Interviewer: The target is 7,8-dihydroneopterin aldolase from Piscirickettsiaceae: MDWIHIEGIRAQCVIGVHDWEKQSPQPIEIDLNLGCDLSAAGQSDDLTQTLDYKAITDDVLAWAQASRFELIETLAETLCQQLLDRYPLAQSVKMKLMKPHAVPYVGNVGLSIERHRGE

The starting nanobody, numbered sequentially along its chain, is: QVQLVESGGGLVQAGGSLRLSCAASGSLSDFSAKGWYRQAPGKQRELVAVIGVLDFPYYADSVEGRSTISSDNAKNTVYLQLSSLKPEDTAVYYCNAKELDSDTGLLIDDYWGQGTQVTVSS

Modelled complex:
């Protein structure tokens, strides 16, 4: 299993259980690892044999900015499922999603999940 | 089924401005995100600007500071104002609208217009 890394995605997202969180976006940070077989692209130098990281980044930004979940668990689950649905070459998605302003006296709070095609 | 029709493209000199319009056959208020993408010849499609939840606008770095996205829900139209245009802005501009399931957040449908050409000459 080969992995493509897309790190440091910064989005503004309406996310949280509190009423003040539901009234305006806040920053979130997303790191992705996308599992797929890269041997064909590496041998052919053919862009169609690999994952389009620009398109993936743009989709994640747009999906996050269109969402208004209460839980980061739900947001992360939804984004991973949408990535697997939109990008057939991706066999696995690992996502780290951080909410840096969630707790004032904590530097960063978040989660990591991993989802596989066929789950 | 919603149809999106873009207009307002054309030839413009560098430093100039254009206003792109996207008319929807249905209510734009039904979409969680609506906005604009562009594709230059030989390049991949890229996000330009989107209006997300609470009508909050988001802009790609390449157009931030020189673009404004807005919507008029009474006219079911999304606008993109581009100013200080550069030859690098030459592309086909596509209107996009996203309908997400309010319970699951999964994409129900992703609607695209046919595109409008913007050409910026020096």
């Amino acid at each position: 299993m080969d992995w493509i890394h897309i790190e440091g995605i910064r989005a503004q997202c309406v996310i949280g259980v509190h009423d003040w969180e539901k009234q305006s976006p806040q920053p979130i940070e997303i790191d992705l690892n996308l599992g797929c077989d890269l041997s064909a692209a590496g041998q052919s130098d053919d862009l169609t044999q690999t994952l389009d990281y620009k398109a993936i980044t743009d989709d994640v930004l747009a999906w996050a900015q269109a969402s208004r979940f209460e839980l980061i668990e739900t947001l992360a689950e939804t984004l991973c499922q949408q990535l697997l649905d939109r990008y057939p070459l991706a066999q696995s998605v690992k996502m780290k999603l951080m909410k840096p302003h969630a707790v004032p006296y904590v530097g960063n709070v978040g989660l990591s999940i991993e989802r596989h095609r066929g789950e | 089924q919603v149809q999106l029709v873009e207009s307002g493209g054309g030839l413009v000199q560098a430093g100039g401005s254009l206003r792109l319009s996207c008319a929807a056959s249905g209510s734009l208020s039904d979409f969680s995100a609506k906005g604009w993408y562009r594709q230059a010849p030989g390049k991949q499609r890229e996000l330009v600007a989107v209006i997300g939840v609470l009508d909050f606008p988001y802009y790609a770095d390449s157009v931030e500071g020189r673009s404004t996205i807005s919507s008029d829900n009474a006219k079911n139209t999304v606008y993109l104002q581009l100013s200080s245009l550069k030859p690098e802005d030459t592309a086909v501009y596509y209107c996009n609208a996203k309908e997400l399931d309010s319970d699951t957040g999964l994409l129900i449908d992703d609607y695209w217009g046919q595109g409008t050409q913007v050409t910026v000459s020096s």

Every structure and binding effect here comes from a prediction model, with no laboratory measurement behind it.

Does V53Y represent an improvement in binding?

Designer: No, predicted binding is neither better nor worse. In CDR2, tyrosine keeps valine's backbone hydrogen bond to target Q65 and its contact with R68, but trades A66 and S67 for V14. The starting design remains the reference.

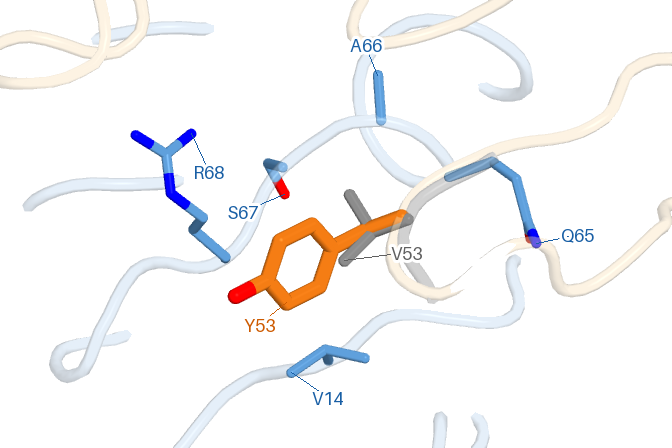
V53Y near target V14 and Q65 to R68, with the old side chain gray, the new one orange and target residues blue. Dashes in these pictures mark polar contacts in a single prediction; the discussion ignores those that don't recur across predictions.

Interviewer: Is D110S an improvement over the reference?

Designer: No, it's a large predicted step backward. D110 in CDR3 forms a salt bridge with target R86, which neutral serine cannot do. The variant has no reliable binding pose, so D110 stays.

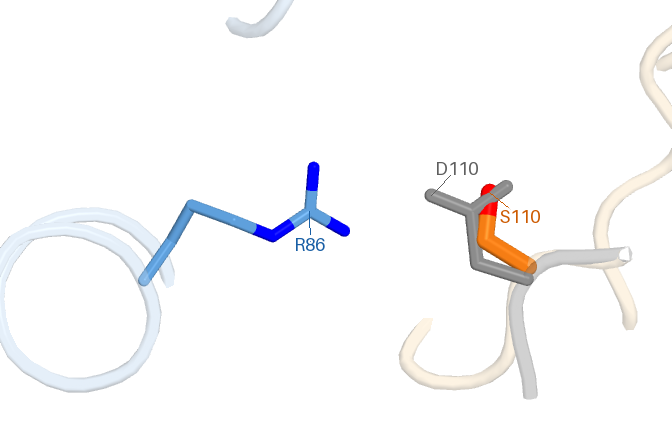
D110S laid onto the reference pose, beside target R86.

Interviewer: I'm deciding whether to order K98L. Does it bind better or worse?

Designer: Far better, by prediction. This CDR3 lysine lies against target A62 and W63, with its positive charge near R86. Leucine keeps the packing, and probably helps by removing the repulsion and suiting those hydrophobic neighbours. Binder G105 loses its backbone hydrogen bond to target Q82, but the variant becomes the reference.

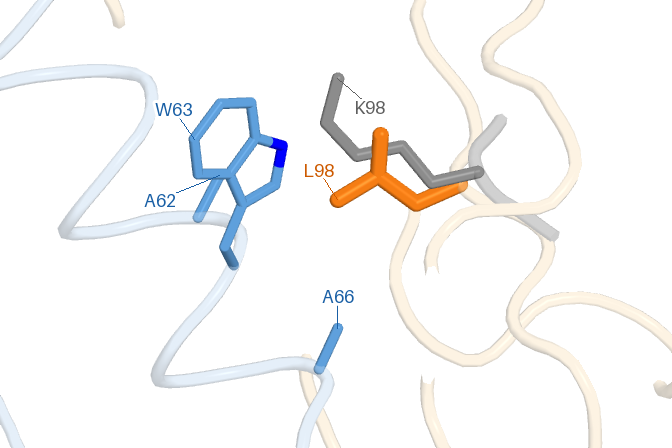
K98L with target A62, W63 and A66.

Interviewer: My colleague thinks D110W binds more poorly than the reference. Is that true?

Designer: Yes, the model has it far worse. Tryptophan cannot supply the salt bridge to target R86 either, and again no dependable pose emerges. With both small and large replacements failing, charge seems to be what matters.

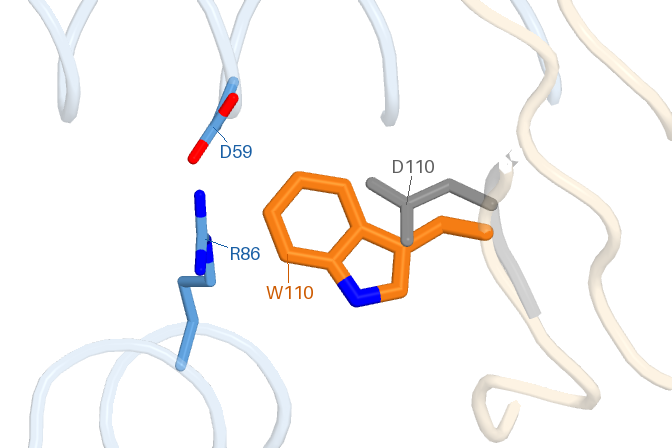
D110W with target D59 and R86.

Interviewer: What would you expect V50M to do to binding?

Designer: Probably strengthen it. Valine in CDR2 only grazes target Q65, whereas the longer methionine packs against both Q65 and A62, plausibly filling spare room. Although binder Y58 loses contact with target L61, this is the new reference.

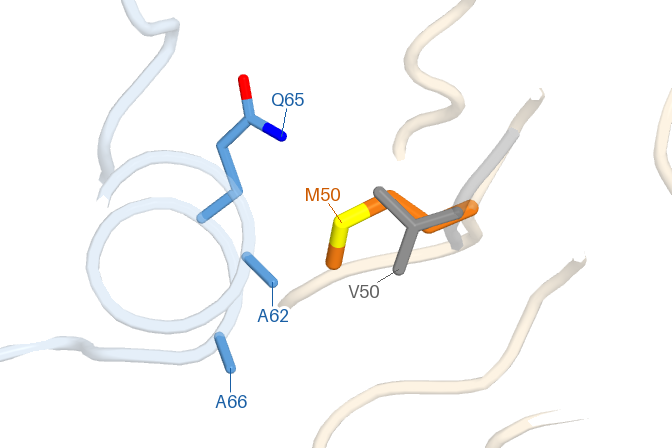
V50M with target A62, Q65 and A66.

Interviewer: Does L106I make the binder stickier?

Designer: No, it's predicted to be about equally sticky. This CDR3 leucine brushes target T78 and Q82, and isoleucine brushes only Q82. There seems to be little packing to lose, and leucine stays.

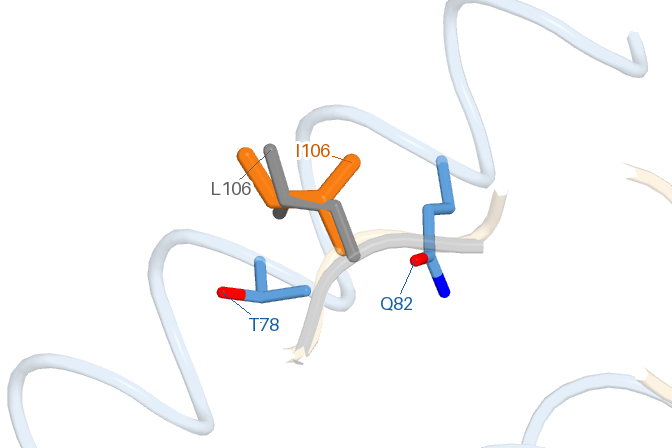
L106I with target T78 and Q82.

Interviewer: Does F56Y improve binding?

Designer: No, the computed result is about the same. Tyrosine keeps this CDR2 ring against target P25 and adds contact with Q12, without evident benefit. The reference stands.

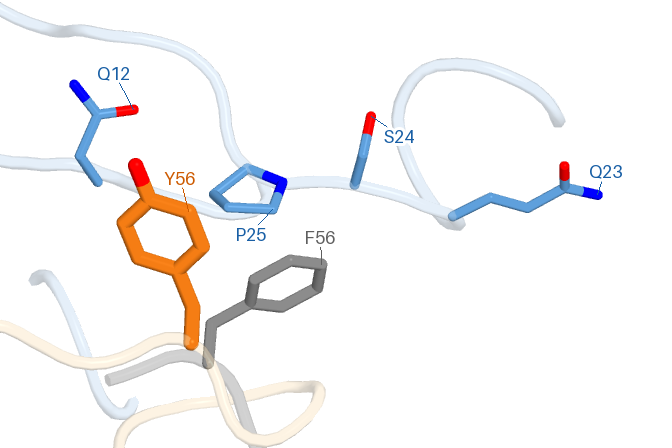
F56Y with target Q12, Q23, S24 and P25.

Interviewer: Is D110S an improvement on the present reference?

Designer: No, it's a major setback in the prediction. Serine gives up the R86 salt bridge and only skims target Q82 and D85. The binder shifts, gaining a hydrogen bond from its Y37 to target D59 but losing those from its Q44 and L47 to target D52 and D58. That suggests the salt bridge helps position the whole binder, and D110 stays.

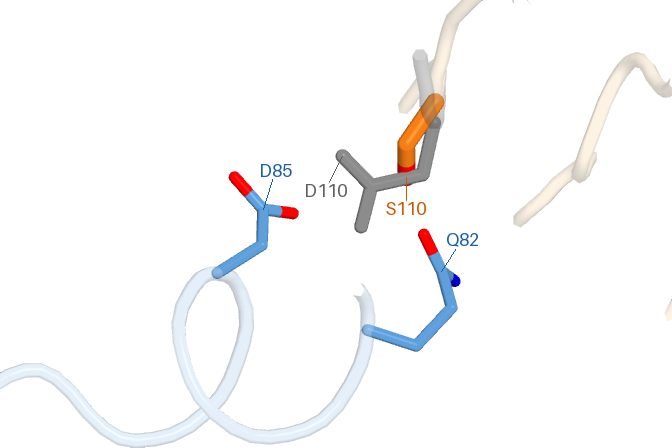
D110S near target Q82 and D85, with the old binder laid onto the new pose.

Interviewer: If I order S102P, should I expect better or worse binding?

Designer: Neither, it's predicted to be about the same. This CDR3 position makes no consistent target contact as serine or proline. Elsewhere, binder Y58 gains packing and a hydrogen bond with the backbone of target Q12, but the reference is unchanged.

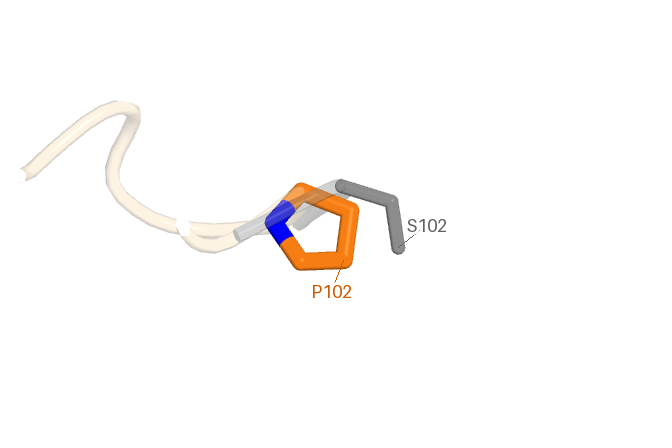
S102P, with no target residue close enough to draw.

Interviewer: Is my colleague right that F56M binds more poorly?

Designer: No, modelled binding is comparable. Methionine keeps phenylalanine's contact with target P25 and also reaches Q12 and Q65. A ring appears unnecessary here, though F56 stays.

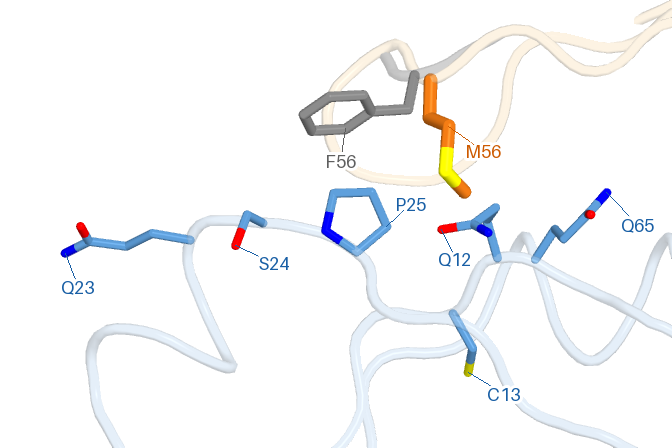
F56M with target Q12, P25, Q65 and neighbouring residues.

Interviewer: What do you expect from Y58W and L106F together?

Designer: Probably stronger binding. In CDR2, tryptophan keeps tyrosine's contact with target Q65 and extends to L61. In CDR3, phenylalanine rests against target T78, which leucine only brushed. Larger side chains may fill both sites better, but neither mutation can be credited alone. Both enter the reference.

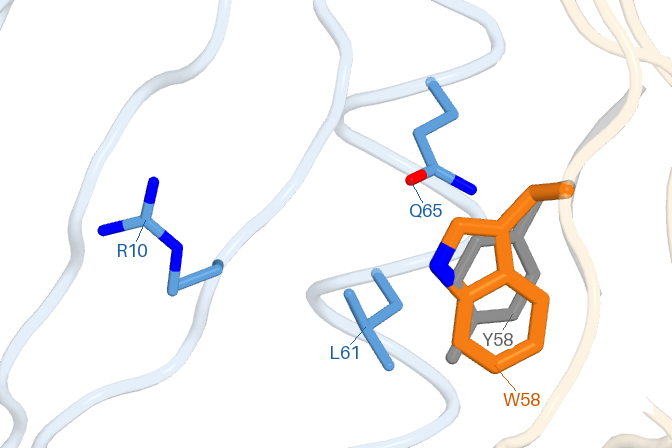
Y58W with target R10, L61 and Q65.

Interviewer: Do L54F and F56I together make it stickier?

Designer: No, less sticky in the model. In CDR2, F54 keeps leucine's contacts with target V14, Q23 and S24 and adds K22, while I56 keeps P25 but loses Q12. The ring might fit awkwardly, or the branched isoleucine might, but their effects can't be separated. Neither is kept.

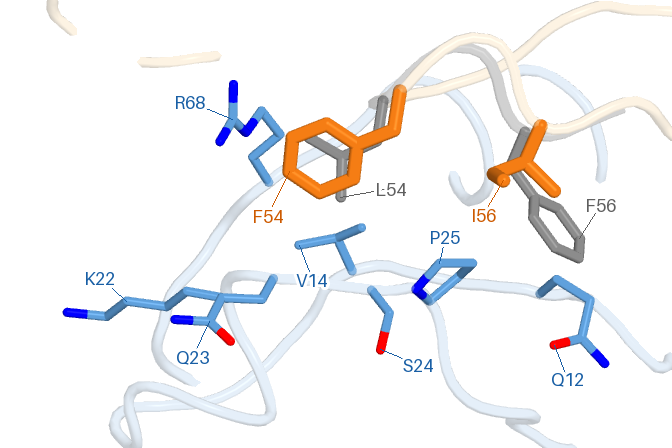
L54F and F56I with target Q12, V14, K22 to P25 and R68.

Interviewer: Does F106M represent an improvement?

Designer: No, there's no predicted gain or loss. Methionine sits against target T78 as phenylalanine does, so either hydrophobic side chain seems adequate. F106 stays.

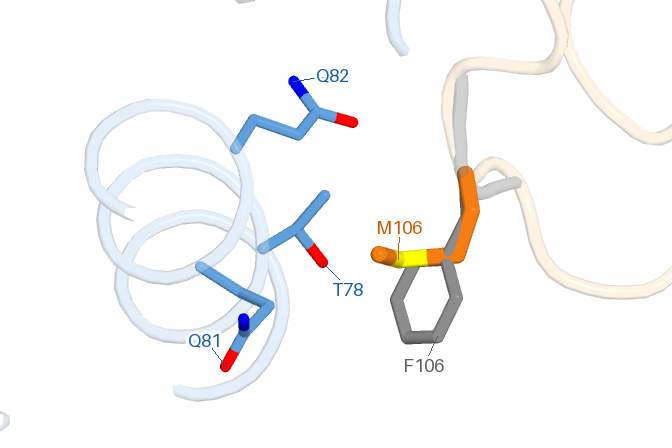
F106M with target T78, Q81 and Q82.

Interviewer: Is A33S an improvement over the reference?

Designer: No, it's computed to be on par. Both small residues touch target A66 from CDR1. Binder F56 swaps target Q12 for S24, and binder L98 gains contact with target W63, to no net effect. Alanine stays.

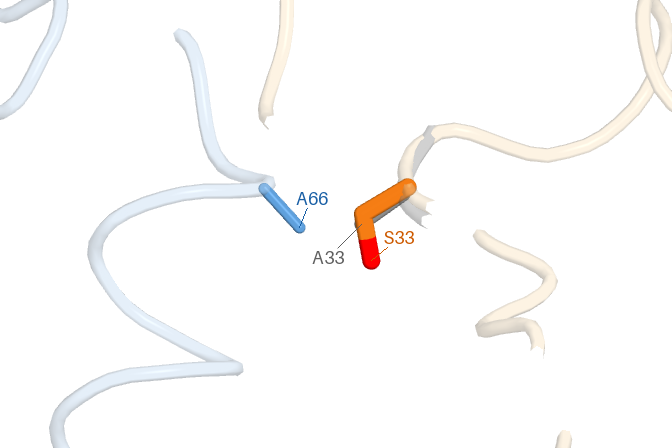
A33S with target A66.

Interviewer: Would S102P on the present reference bind better or worse?

Designer: Neither, the prediction is about level. Proline just grazes target R68, where serine has no stable contact, and binder S32 loses touch with target A66. The position seems peripheral, and serine stays.

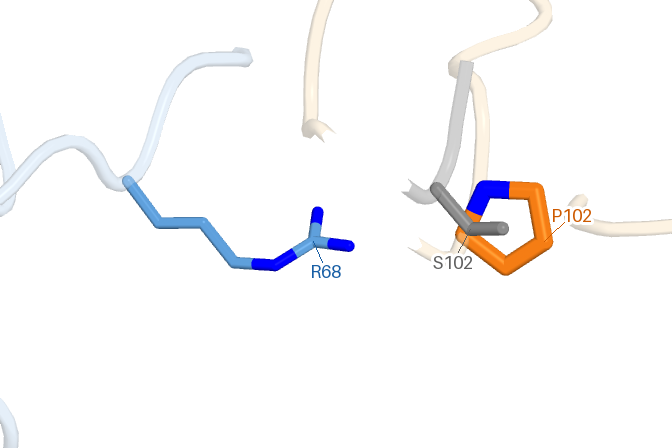
S102P with target R68.

Interviewer: My colleague suspects S32A binds more poorly. Does it?

Designer: No, expected binding is comparable. Alanine in CDR1 meets target A66 just as serine does, so the hydroxyl looks dispensable. The reference stands.

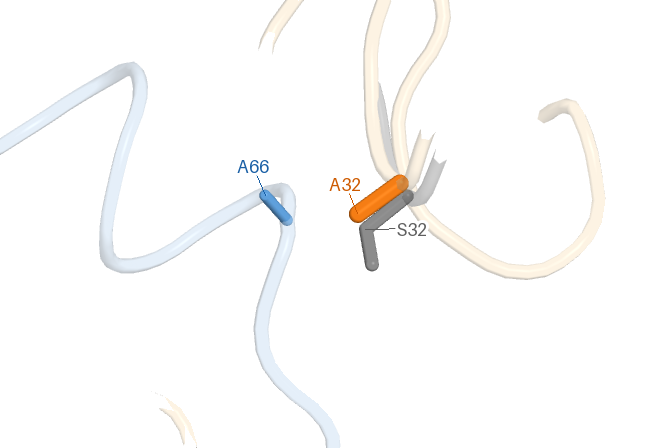
S32A with target A66.

Interviewer: Which design is best overall?

Designer: The one carrying V50M, Y58W, K98L and L106F. It is predicted to bind far better than the start, with a confidently modelled interface: QVQLVESGGGLVQAGGSLRLSCAASGSLSDFSAKGWYRQAPGKQRELVAMIGVLDFPWYADSVEGRSTISSDNAKNTVYLQLSSLKPEDTAVYYCNALELDSDTGFLIDDYWGQGTQVTVSS

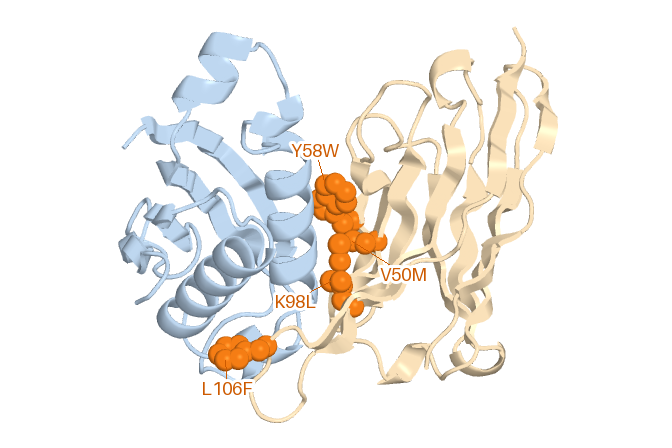
The final complex, with the target pale blue, the binder pale orange and side chains that differ from the start as orange spheres.

Interviewer: What does this target want from a binder?

Designer: The predictions favor hydrophobic packing along the target helix bearing L61, A62, W63, Q65 and A66, together with a negative charge facing R86. On the binder, that means aspartate at 110, nonpolar leucine at 98 and a long methionine at 50. Tryptophan at 58 and phenylalanine at 106 are favored as a pair, with methionine serving equally at 106.

Binder L47, V53 and L107 add backbone hydrogen bonds to target D58, Q65 and Q82, respectively. Binder L54 and F56 cover the target loop region around V14 and P25, with tyrosine or methionine also tolerated at 56. Small residues suffice at binder positions 32 and 33, against target A66.

The predictions argue against removing the charge at 110, placing a positive charge at 98 near target R86, and combining L54F with F56I.